Reading the interface between a nanobody and a Roadblock/LAMTOR2 domain

The target was a Roadblock/LAMTOR2 domain-containing protein from an unclassified Chloroflexota bacterium, or possibly one domain of it, with this sequence: MWGVIMETGYQVGSATLVSLADGTTCLYYSTGGGMLGSGEFSPVAEASKSLVAQAEDHLQHVSLSNEFPLPEVGQIRFILLTYTGLFTGEAPEKILAAGGHIFSPLFLKAHEILGQLRLLAEKKYKVHV

The binder was a nanobody of 123 residues, which began as: QVQLVESGGGLVQPGGSLRLSCAASGRTFSEYAMNWVRQPPGKGLEWVSGISGDGKITVYADSVEGRFTIIRDNDKKMVYLQMTSLKTEDTAVYYCAKDEGPQFLFGGGFYSEGQGTQVTVSS

A model of the two together, with the target as the first chain:
């Protein structure tokens, strides 16, 4: 497995987290903008490597697909990037966050990355505001 | 604005223990993952630990894994950080935060604005 994508649907669009096995980390918004090259920050890179490693345990819960519709509001889509194909699964965000879903460990690990990205973004906002 | 109140900090010696508490408000506490972050003196914020809404799934920064335990009590709307084997590098202001996902850039917001609790590890 060489990467994991997590897409989150919300009222104003969607956000796409990309984590690669080499620690490369990007966050994109459907409305434009995001955080590119965040994998240069060591805690982010380590969390992304861990997410990709952990995702290997979830292959039996995802399906090979060539269609990856953006999630609706309140839904999360995982896309597992493997050398044999692209696998995907979708789940409600509230159930994932509560811990009641088979994908909840993967969700919580991905949210560690989002937490690290939020801390980086706060430094940028405080400097520019 | 969500209100989170941290407490339980103090002065301890290296190797000592503390338990931090976070009191939360709101009717949907158990639906949210919660985090601890810390700010060492003169440094930026550092993520420490996270816990799922039901408390069954936890994640830790490498620097604290094996020494810190995150716990929640949904009936009391509390999150705890049990810290053991404390080191001088654990000296920081500790904050708890509601996990808001990737929306932080659209809202322009930050974590909930608790004052934090000071932990000082010093001989």
């Amino acid at each position: 497995m060489w990467g994991v994508i997590m897409e989150t649907g919300y009222q104003v669009g969607s956000a796409t987290l990309v984590s690669l096995a080499d620690g490369t980390t990007c966050l994109y918004y459907s409305t434009g903008g995001g955080m590119l090259g965040s994998g240069e920050f060591s805690p982010v890179a380590e969390a992304s490597k861990s997410l990709v490693a952990q995702a290997e345990d979830h292959l039996q819960h995802v399906s090979l697909s060539n269609e990856f519709p953006l999630p609706e509001v309140g839904q999360i889509r995982f896309i597992l990037l493997t050398y044999t194909g692209l696998f995907t699964g979708e789940a409600p965000e509230k159930i994932l966050a509560a811990g009641g879903h088979i994908f909840s460990p993967l969700f919580l690990k991905a949210h560690e990355i989002l937490g690290q990205l939020r801390l980086l973004a706060e430094k940028k906002y405080k400097v520019h505001v | 604005q969500v209100q989170l109140v941290e407490s339980g900090g103090g002065l301890v010696q290296p190797g000592g223990s503390l338990r931090l508490s976070c009191a939360a408000s709101g009717r949907t506490f158990s639906e949210y993952a919660m985090n601890w972050v810390r700010q060492p003196p003169g440094k930026g914020l550092e993520w420490v630990s996270g816990i799922s809404g039901d408390g069954k799934i936890t994640v830790y920064a490498d620097s604290v894994e094996g020494r810190f335990t995150i716990i929640r009590d949904n009936d009391k709307k509390m999150v705890y950080l049990q810290m053991t084997s404390l080191k001088t590098e654990d000296t920081a202001v500790y904050y708890c935060a509601k996990d808001e996902g990737p929306q932080f850039l659209f809202g322009g917001g930050f974590y909930s604005e608790g004052q934090g609790t000071q932990v000082t590890v010093s001989s």

The site combined a largely helical stretch of the target, from K94 to L119, with strand residues such as Y10 and Y29 and their neighboring loops. Numbering ran sequentially along each chain, without an antibody scheme. Every complex was modeled, and every binding outcome was predicted rather than measured. Each mutant was compared with the parent sequence, meaning the best design up to that point.

The first edit, F110Y, added a hydroxyl to a binder ring that rested against target L119. Once this variant was adopted, the binder was predicted to bind more loosely. It could not be placed reliably on the target, so any cost of burying the hydroxyl remained a guess.

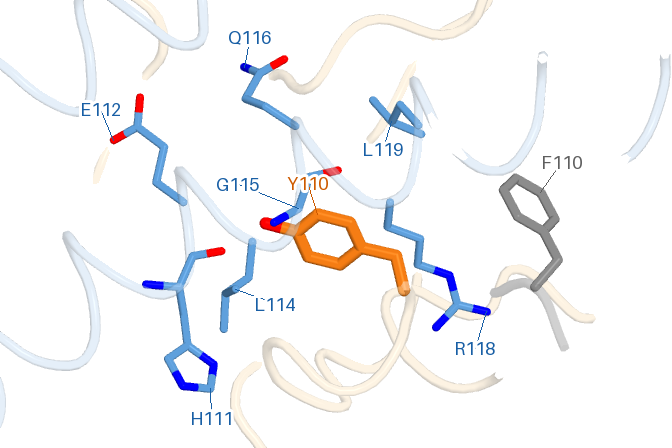
F110Y overlaid on the parent pose near target G115, R118 and L119, with the old side chain gray, the new one orange and target residues blue. Only one of the repeated predictions is pictured each time, with dashes for its possible hydrogen bonds; the text counts only contacts that most of the models share.

F110W put a larger ring at the same contact with target L119. It seemed that this left predicted affinity lower, and no dependable complex emerged. With tyrosine and tryptophan both falling short, the position probably suited a ring no bigger or more polar than phenylalanine.

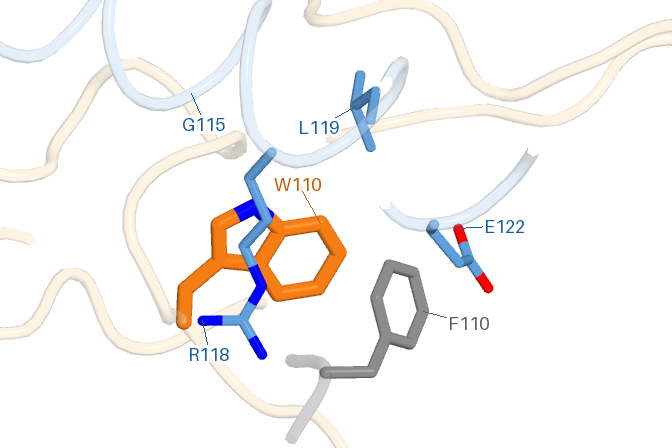
F110W overlaid on the parent pose, with target G115, R118, L119 and E122.

S52R replaced a small binder serine that only grazed target A97, A98, G99 and L108. In this mutant, computed binding was diminished. Its position on the target was uncertain, but a long, charged side chain may have been hard to accommodate there.

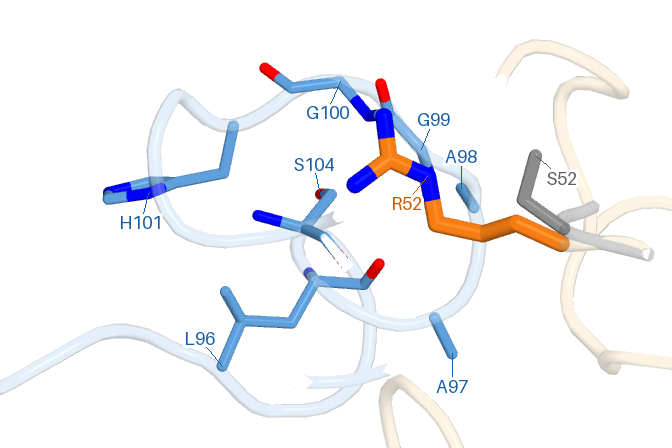
S52R overlaid on the parent pose, beside target L96 through H101 and S104.

D99S removed a binder aspartate that lay against target H111 and hydrogen-bonded to it. Provided serine was present, the binder's hold was expected to loosen. No clear binding arrangement remained, perhaps because serine lacked the reach and charge to partner the histidine.

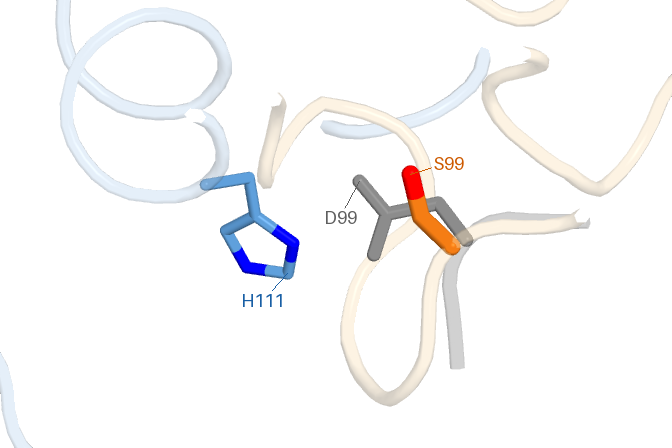
D99S overlaid on the parent pose, with target H111.

E31I exchanged the binder glutamate that formed a salt bridge with target K94 for a hydrophobic residue. Upon this edit, the complex was predicted to form less readily. The new contacts could not be trusted, although losing the charge pair was a plausible cause.

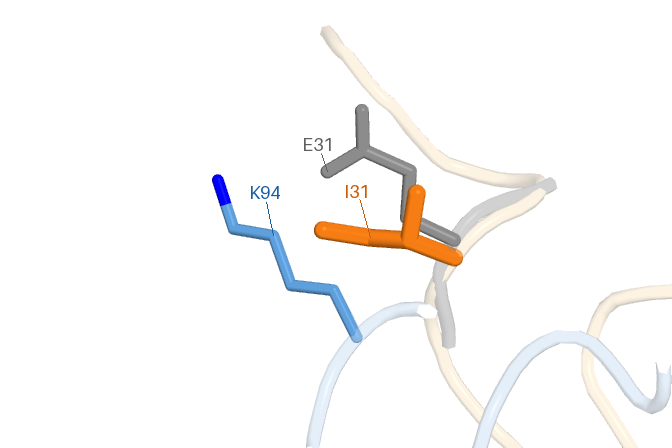
E31I overlaid on the parent pose, with target K94.

D54I changed a binder residue that nestled against target A98 and G99 and shared a backbone hydrogen bond with A98. With isoleucine adopted, the modeled binder bound more loosely and found no convincing placement. Aspartate often stabilizes tight turns, so a branched side chain may have disturbed the backbone shape behind that bond.

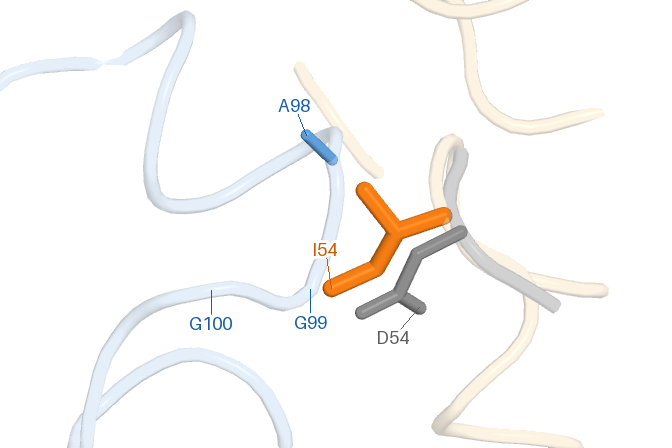
D54I overlaid on the parent pose, with target A98, G99 and G100.

D54W brought a broad aromatic ring to that same contact with target A98 and G99. This appeared to leave predicted affinity lower, with the geometry unresolved. Together, the two replacements suggested that this position preferred a small polar residue to hydrophobic bulk.

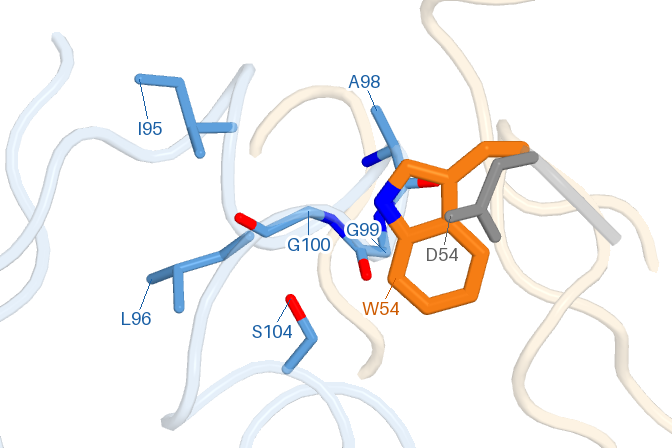
D54W overlaid on the parent pose, near target L96, A98, G99 and S104.

I51Y enlarged a binder residue that scarcely reached target L108. For this mutant, predicted binding was diminished, and there was no reliable complex to explain why. The starting design therefore remained the parent sequence.

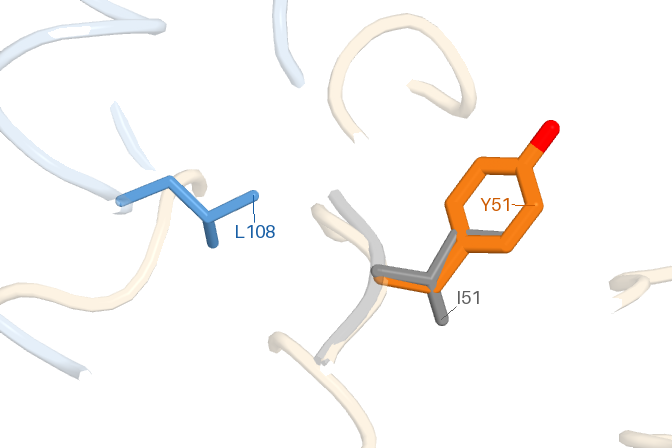
I51Y overlaid on the parent pose, with target L108.

F104P, in the binder's long third binding loop, removed a ring that leaned on target L27 and R118. Provided proline was present, the hold was predicted to tighten greatly, and this mutant became the parent sequence. P104 lay against target Y29, while binder L105 lost its contact with Y29 and binder F106 lost target V12. Since contacts were given up, the benefit may have come from proline restricting the loop to a shape that fitted the site.

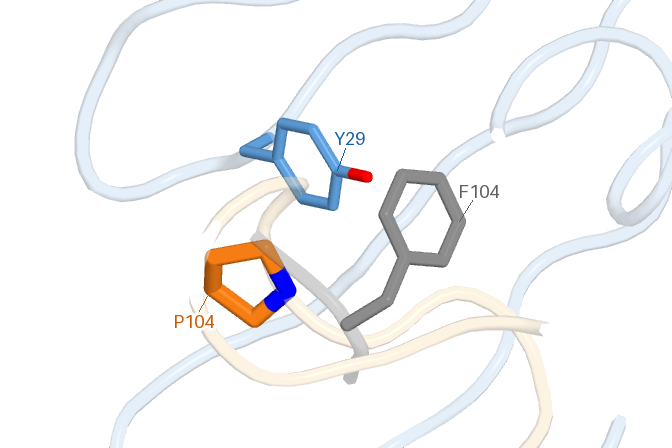
F104P beside target Y29, with the earlier binder overlaid on the new pose.

G101K gave a long, charged side chain to a binder glycine that just brushed target Y10, H111 and L114. Upon this edit, the complex was expected to form less readily. The lysine made a salt bridge with target E93, and binder I57 gained a contact with target G99, but the binder shifted. That displacement probably cost more than the new contacts repaid.

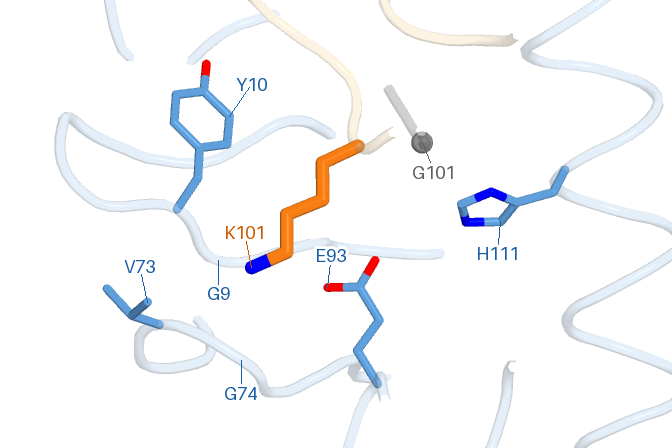
G101K among target residues including Y10, E93 and H111.

S30L altered a binder serine at the edge of the interface, in faint contact with target A98. Once leucine was adopted, predicted binding was looser. Leucine made the same faint contact, so the interface offered no explanation.

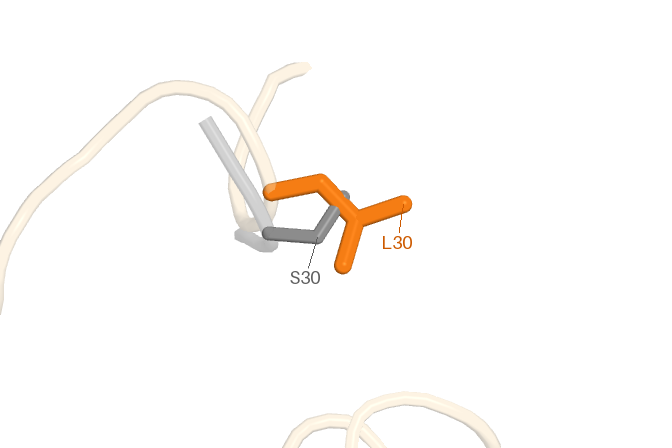
S30L, with no target residue close enough to be drawn.

F106Y added a hydroxyl to a binder ring that, in the current parent sequence, sat against target Y125. It seemed that this left predicted affinity higher, and the edit was carried forward alongside F104P. Y106 rested on target K126 and made a backbone hydrogen bond to target R118. The more polar ring may have suited the lysine's surroundings and helped seat the loop, though no bond from the hydroxyl itself was evident.

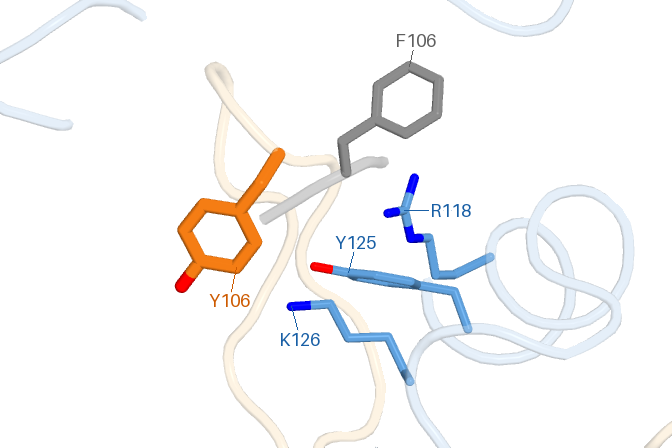
F106Y with target R118, Y125 and K126.

G107P replaced the neighboring binder glycine, whose backbone hydrogen-bonded to target Y29. In this mutant, modeled binding was diminished. Proline touched target M35 and R118, but the hydrogen bond was gone. Proline has no backbone amide hydrogen and permits far fewer conformations than glycine, and either difference could have mattered.

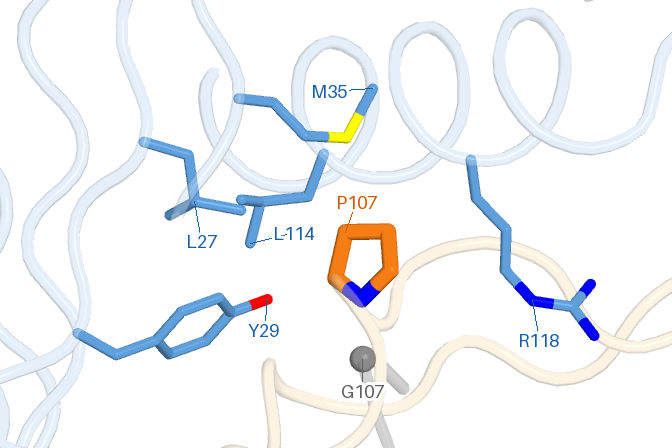
G107P near target Y29, M35 and R118.

Q103Y put an aromatic ring where a binder glutamine lay against target Y10. With tyrosine present, the hold was predicted to loosen greatly. The contact with Y10 survived, but the binder moved on the target, suggesting that the ring could not fit the existing arrangement.

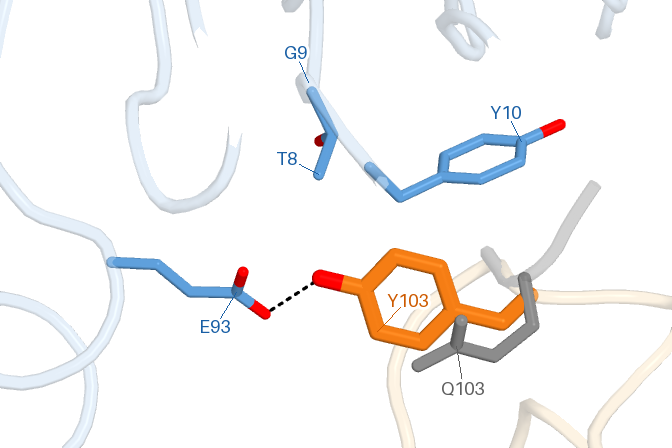
Q103Y with target T8, G9, Y10 and E93.

S52W changed the binder serine that lightly touched target A97, A98, G99 and L108. Upon this edit, the complex was predicted to form far less readily, and no credible placement was found. Arginine and tryptophan differ chemically but are both large, which pointed to a shortage of room.

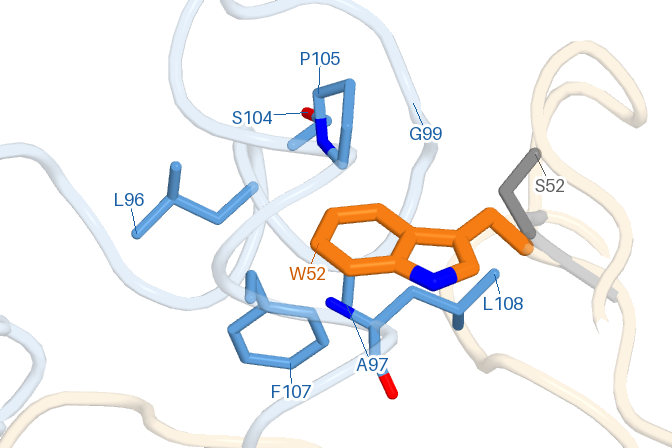
S52W overlaid on the parent pose, near target A97, G99, S104 and L108.

T58I removed the hydroxyl from a binder position that only skimmed target L108. Once this variant was adopted, computed binding was much looser. Isoleucine skimmed L108 just as threonine had, leaving the large loss unexplained by the contacts.

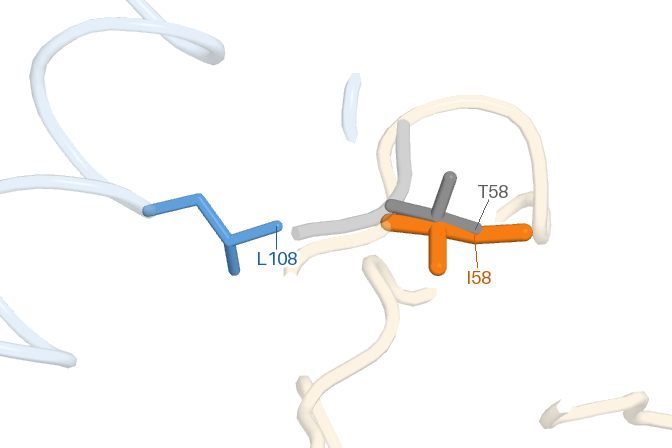
T58I with target L108.

The best design overall carried F104P and F106Y. It was predicted to bind far better than the start, with moderate confidence in its modeled interface. Its sequence was: QVQLVESGGGLVQPGGSLRLSCAASGRTFSEYAMNWVRQPPGKGLEWVSGISGDGKITVYADSVEGRFTIIRDNDKKMVYLQMTSLKTEDTAVYYCAKDEGPQPLYGGGFYSEGQGTQVTVSS

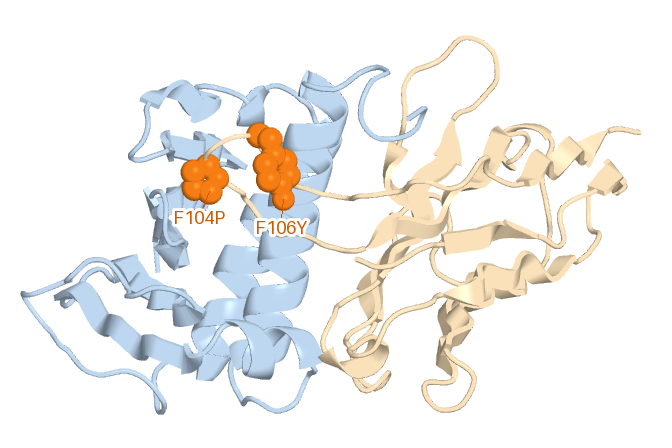
The whole final complex, with the target pale blue, the binder pale orange and the side chains that differ from the start as orange spheres.

What the predictions favored, above all, was a well-shaped third loop across the target's strands. Proline at binder position 104 met target Y10, V12, G13 and Y29 in the final complex, supported by binder P102 and Q103 on target Y10 and binder L105 on target V12. Tyrosine was preferred at binder position 106, against target K126, and glycine at 107 kept a backbone bond to target Y29.

Along the helical stretch, the predictions favored keeping the binder's phenylalanine at 110 against target G115 and L119, its aspartate at 99 for target H111, and small polar residues at 52 and 54, near the backbone bonds to target A97 and A98. Binder L45, W47, I57, V59 and Y95 supplied further packing but were never varied. Glutamate was preferred to isoleucine at binder position 31, although its salt bridge was not among the final contacts.

The predictions argued against bulk at binder positions 52, 54, 101, 103 and 110, against trading a backbone hydrogen bond for packing, and against new contacts that displaced the binder. They also favored leaving binder S30, I51 and T58 as they were, however little those residues touched the target.